A lone tyrosine supplies the only aromatic ring at this site on a bacterial DUF2188 domain-containing protein. The rest is a mix of charged, polar and aliphatic side chains spread over helix, strands and loops.

The target sequence: MGNKNIHTVPAGNKWAVKQEGTKTPLSTHNTKSNAIQKAVTQAKKDHVEHVIHGKDGRIQDKDSYGKDPNPPKDTKR

The starting binder, a nanobody: DVQLQESGGGLVQAGGSLRLSCAASGSISSFLKVGWWRQAPGKEREFVARIIGNLVTELADSVKGRFTISIDSAENTLALQMNRLKPEDTAVYYCFAKDNVEYWGQGTQVTVSS

All structures here are computed, and every verdict on binding is a prediction drawn from a modelled interface, not a measurement. Numbering is sequential along each chain and follows no antibody scheme.

At the outset, the binder's Lys33, Arg50 and Lys98 form salt bridges with the target's acidic pair, Asp61 and Asp63, while CDR2 lies against the target's helix. Each round mutates the template, meaning the best design so far.

## Round 1: Position 53

What does Gly53→Thr do in CDR2? Predicted binding is reduced. Threonine keeps glycine's backbone hydrogen bond to the target's Ser33, adds another hydrogen bond there, and rests against Ser33 and Ile36. Elsewhere, the binder's Trp37 loses contact with target Arg77, so making room for a side chain may disturb the wider fit.

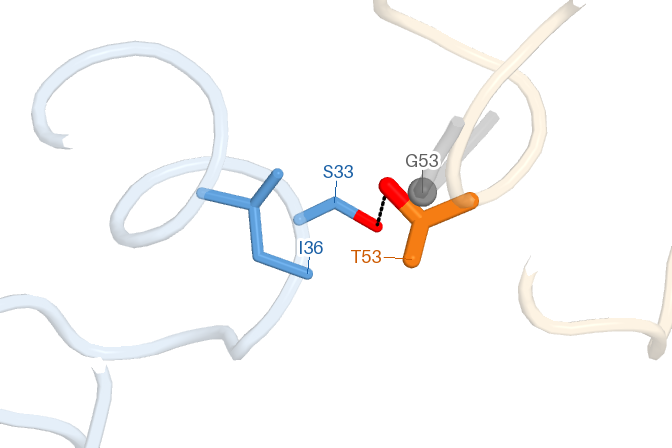
Gly53→Thr beside target Ser33 and Ile36, with the old side chain gray, the new one orange and target residues blue. Throughout, dashed lines are the polar contacts of just the one model drawn; a bond that most other predictions lack is treated as absent in the text.

## Round 2: Position 55

And Leu55→Trp, further along CDR2? Predicted affinity falls sharply. Leucine lies against Ser33 and Gln37 on the target's helix, whereas the tryptophan variant cannot be placed reliably. The ring may be too bulky, though there are no trustworthy contacts to confirm it.

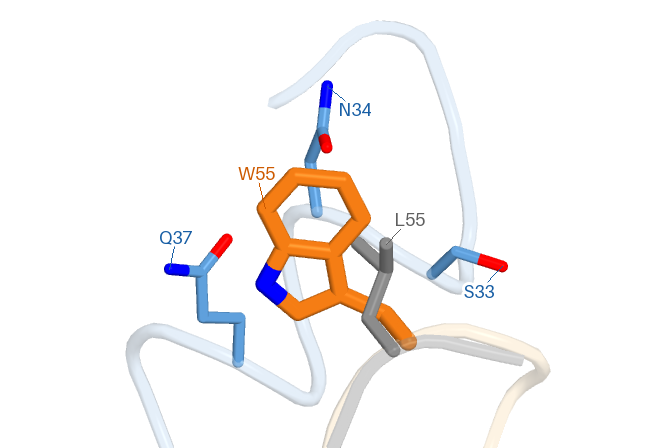
Leu55→Trp near target Ser33, Asn34 and Gln37.

## Round 3: Positions 55, 56 and 99

How does Leu55→Tyr/Val56→Ile/Asp99→Ser fare? It comes out far behind in the prediction. In the template, Leu55 and Val56 cover the target's helix from Ser33 to Val40, and Asp99 in CDR3 grazes target Gln60. The variant has no dependable binding geometry. Crowding at the helix is plausible, but no single mutation can be blamed.

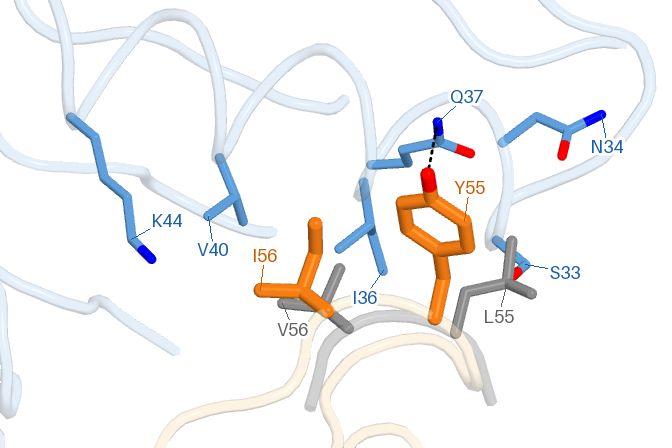
Leu55→Tyr/Val56→Ile near target Ser33, Ile36, Gln37 and Val40.

## Round 4: Positions 32, 53 and 58

What follows from Leu32→Pro/Gly53→Asn/Glu58→Asp? The predicted effect is strongly negative. The template's Leu32, in CDR1, nestles against target Ile52, Gln60 and Asp61, while Gly53 and Glu58 hydrogen-bond to target Ser33 and Tyr65 respectively. Proline constrains the backbone, asparagine adds bulk and aspartate shortens the reach, but the new pose is too uncertain to say which matters.

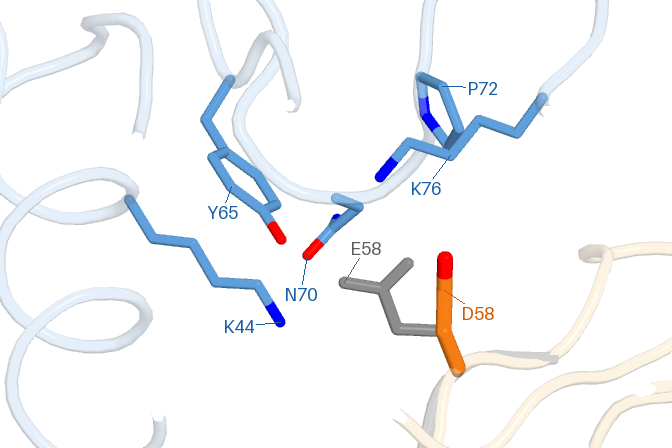
Glu58→Asp, laid onto the earlier pose, near target Lys44, Tyr65 and Lys76.

## Round 5: Position 50

What if Arg50→Gln removes a charge from CDR2? The variant underperforms in silico. Arginine forms a salt bridge with the target's Asp63, which glutamine hardly reaches. The binder's Glu58 gains packing with target Tyr65, and its Asn100 a hydrogen bond to target Gln60, apparently without making up the loss.

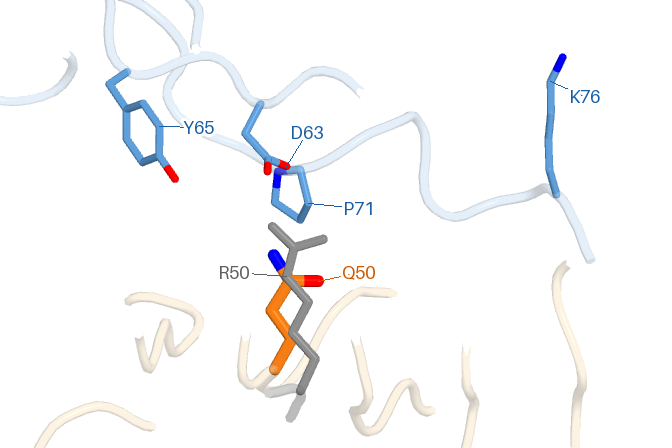
Arg50→Gln near target Asp63 and Tyr65.

## Round 6: Position 55

Where does Leu55→Val leave us? Predicted binding is improved, and Val55 enters the template. Valine touches the same target residues as leucine, Ser33 and Gln37, so the contacts alone do not explain the gain. A shorter, less flexible side chain may settle against the helix more easily.

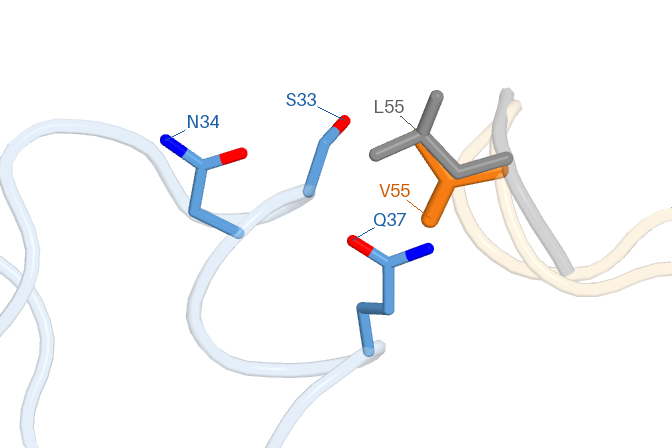
Leu55→Val beside target Ser33, Asn34 and Gln37.

## Round 7: Positions 33, 50 and 56

What would you expect of Lys33→Thr/Arg50→Lys/Val56→Ile? Predicted affinity falls steeply. The template's Lys33, in CDR1, pairs with both Asp61 and Asp63 on the target, Arg50 also pairs with Asp63, and Val56 leans on the helix. No convincing complex emerges for the variant. Losing the charge at 33 is a reasonable suspect, though it is not tested alone.

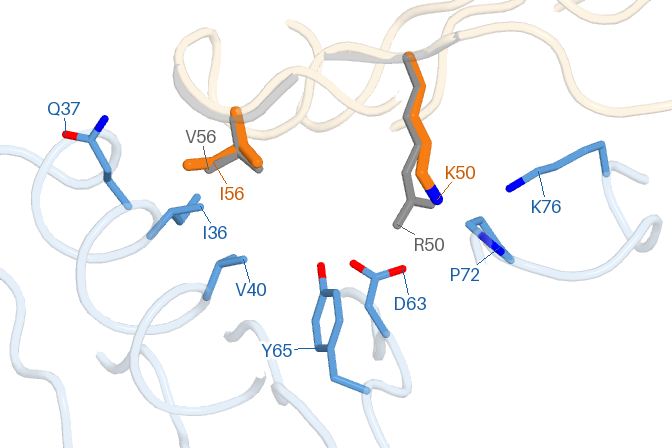
Arg50→Lys/Val56→Ile, laid onto the earlier pose, near target Ile36, Gln37, Val40 and Asp63.

## Round 8: Position 102

How about Glu102→Trp in CDR3? Predicted binding is greatly reduced. Glutamate lies against the target's last residues, Lys76 and Arg77, and hydrogen-bonds to the Arg77 backbone. Tryptophan makes no lasting contact, although the binder's Lys98 gains packing with target Asp61. An acid probably suits this basic tail better than a large ring does.

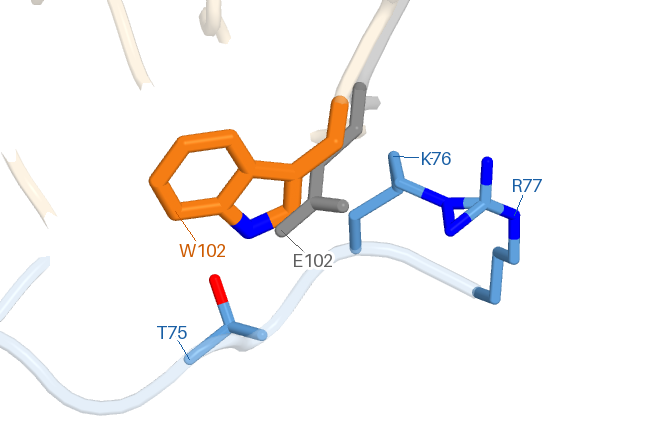
Glu102→Trp near target Thr75, Lys76 and Arg77.

## Round 9: Positions 56, 96 and 99

What comes of Val56→Leu/Phe96→Arg/Asp99→Glu? It underperforms badly in silico. Of the original residues, only Val56 is well engaged, against target Ile36, Gln37 and Val40. In CDR3, Phe96 has no regular partner and Asp99 just brushes target Gln60. The variant's placement is unreliable, leaving the cause open.

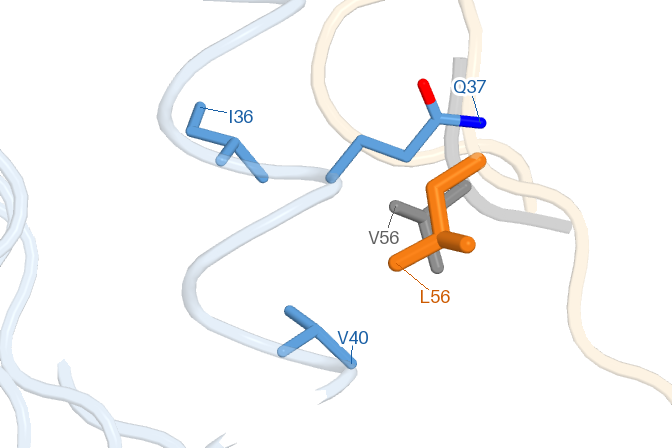
Val56→Leu near target Ile36, Gln37 and Val40.

## Round 10: Position 96

What does Phe96→Lys do by itself? Predicted binding is essentially unchanged, and the template keeps Phe96. Unlike phenylalanine, lysine hydrogen-bonds to the backbone of target Arg77, and the binder's Phe47 also meets that residue. However, the binder's Trp37 and Glu102 lose packing against target Lys76 and Arg77 respectively, so gains and losses seem to cancel.

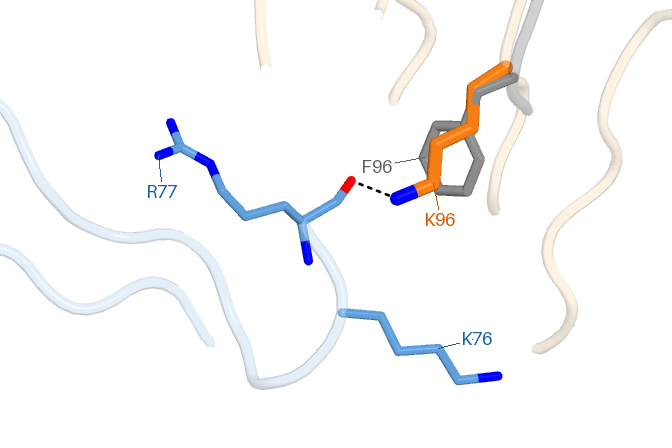
Phe96→Lys beside target Lys76 and Arg77.

## Round 11: Position 50

How is a ring received in Arg50→Tyr? The predicted effect is large and negative. The salt bridge to target Asp63 becomes a hydrogen bond, and the binder shifts. Its Trp37 moves from target Lys76 to Pro71 and Pro72, and its Glu58 loses the hydrogen bond to target Tyr65. The rigid ring may force a poorer overall fit.

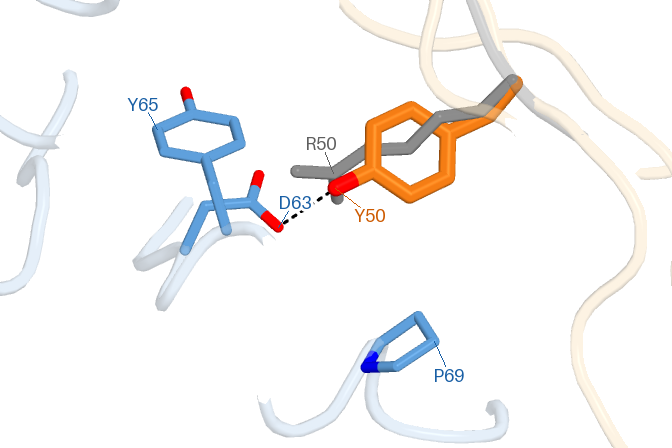
Arg50→Tyr, with the old binder laid onto the new pose, near target Asp63, Tyr65 and Pro69.

## Round 12: Position 55

What happens when Val55→Gly removes the side chain? Predicted affinity falls. Valine sits against the target's Ser33 and Gln37, which glycine only skims. Taken with the leucine and tryptophan results, this suggests that the position needs some bulk, but only a little.

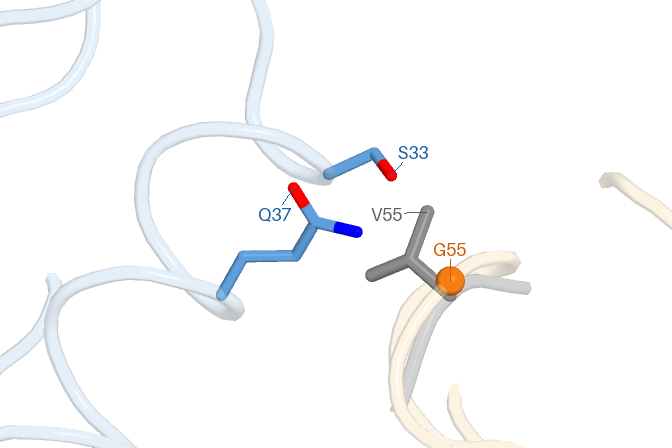
Val55→Gly beside target Ser33 and Gln37.

## Round 13: Positions 50, 99 and 100

Which way does Arg50→Leu/Asp99→Gln/Asn100→Tyr go? It comes out ahead in the prediction, and all three mutations join the template. In CDR3, Asp99 and Asn100 scarcely reach the target's Gln60. Now Gln99 makes a backbone hydrogen bond to it, while Tyr100 lies across target Arg58, Ile59 and Gln60 and hydrogen-bonds to Asp56.

Leu50 makes no consistent contact, giving up the salt bridge to target Asp63 but also removing a positive charge near target Lys76. The binder's Leu32 and Val56 lose some packing, and its Glu58 no longer bonds to target Tyr65. The new CDR3 contacts plausibly outweigh these losses, though the result belongs to the three mutations together.

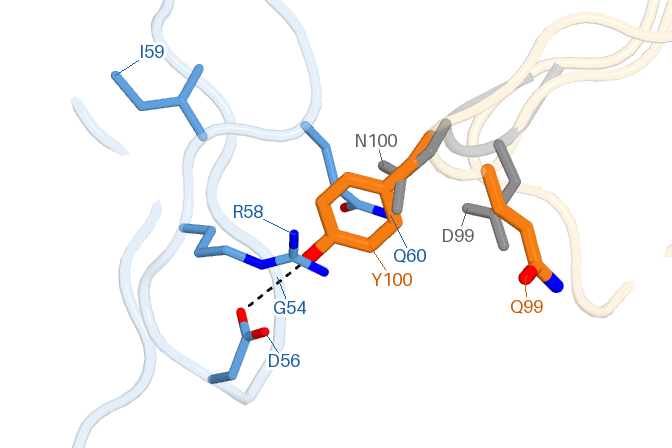
Asp99→Gln/Asn100→Tyr near target Asp56, Arg58, Ile59 and Gln60.

## Round 14: Positions 32, 50 and 100

What about Leu32→Ile/Leu50→Thr/Tyr100→Ile? Predicted binding is much reduced. The template's Leu32 touches target Ile52 and Gln60, Leu50 has no fixed partner, and Tyr100 covers the neighbouring target loop. Isoleucine offers neither tyrosine's ring nor its hydroxyl, but without a credible pose the three effects cannot be separated.

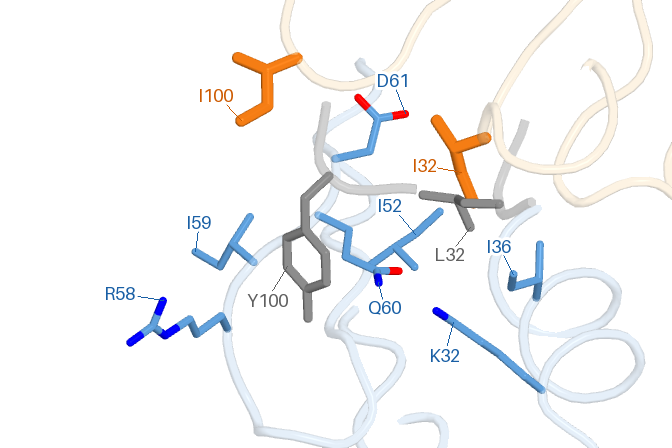
Leu32→Ile/Tyr100→Ile near target Ile52, Arg58, Ile59 and Gln60.

## Round 15: Position 100

And Tyr100→Asp alone? It lands far behind in the prediction. Aspartate only grazes target Gln60, so tyrosine's packing and its hydrogen bond to target Asp56 vanish, as does the backbone bond from the binder's Gln99. This single mutation suggests that Tyr100 both grips the target and steadies its own neighbour.

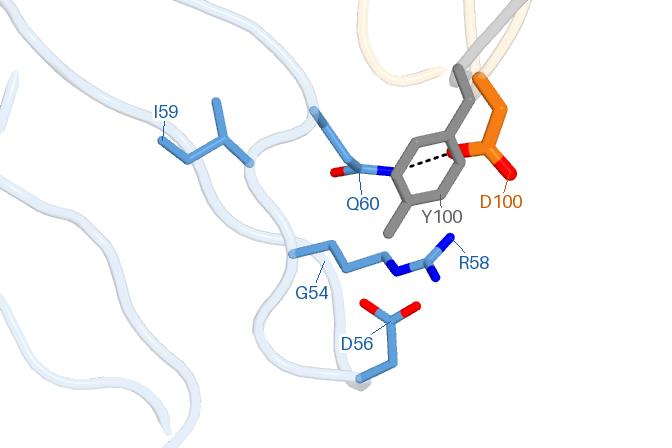
Tyr100→Asp near target Asp56, Arg58, Ile59 and Gln60.

## Round 16: Position 53

How does Gly53→Glu compare with the template? Predicted affinity falls a long way. The backbone hydrogen bond to target Ser33 survives, and glutamate adds packing against Lys32, Ser33 and Ile36 on that helix. These contacts do not explain the loss. As with threonine, fitting a side chain here may cost more than it returns.

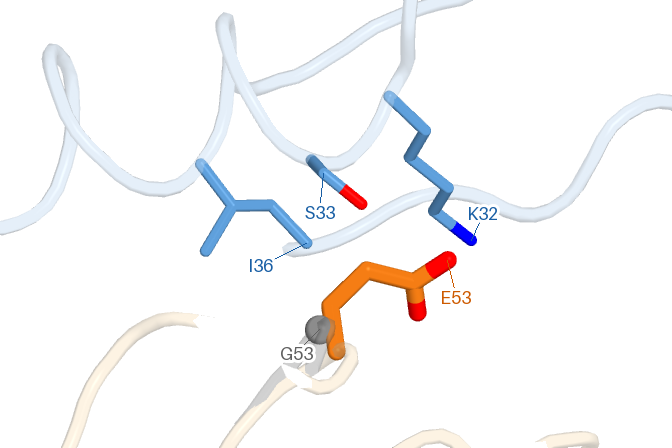
Gly53→Glu beside target Lys32, Ser33 and Ile36.

## Round 17: Position 56

What does Val56→Leu do unaccompanied? It underperforms in silico by a wide margin. In this template valine touches the target's Val40, and leucine reaches Gln37 as well. No lost contact accounts for the result, though the longer side chain may sit awkwardly against the helix.

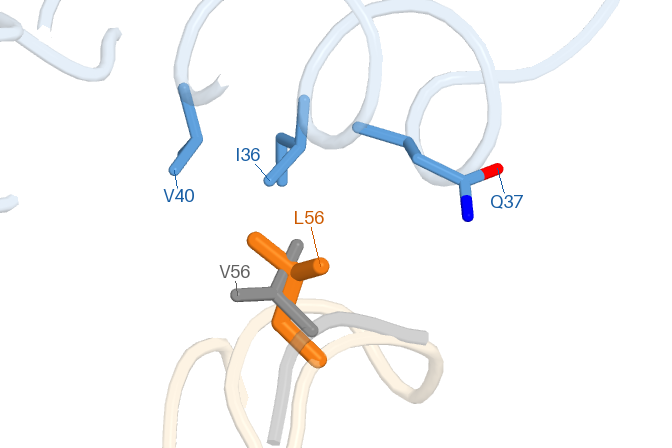
Val56→Leu beside target Ile36, Gln37 and Val40.

## What the target asks of a binder

The best design comes from round 13 and carries Arg50→Leu/Leu55→Val/Asp99→Gln/Asn100→Tyr. Its predicted binding is greatly improved over the start, and its interface is modelled with moderate confidence.

Its sequence: DVQLQESGGGLVQAGGSLRLSCAASGSISSFLKVGWWRQAPGKEREFVALIIGNVVTELADSVKGRFTISIDSAENTLALQMNRLKPEDTAVYYCFAKQYVEYWGQGTQVTVSS

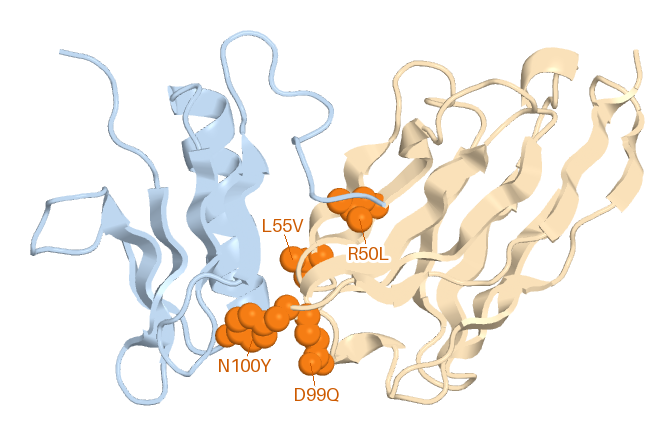
The final complex, with the target pale blue, the binder pale orange and side chains that differ from the start as orange spheres.

So what do the predictions favor? In CDR3, they favor tyrosine at 100, spread over target Arg58, Ile59 and Gln60 and bonded to Asp56, with a backbone hydrogen bond from binder position 99 alongside. The best design also keeps Lys33 and Lys98 against the target's aspartates, and Leu32 against target Ile52 and Gln60, although none of these three is tested alone.

Along the target's helix, they favor a compact CDR2, with glycine at 53 and valine at 55 and 56. Larger residues there fare worse even when they add contacts, and glycine at 55 appears too small. Leucine at 50 is accepted together with the CDR3 mutations, whereas glutamine or tyrosine introduced alone lowers predicted affinity. Above all, the predictions argue against extra bulk facing the helix, tyrosine at 50, tryptophan at 102 and giving up the tyrosine at 100.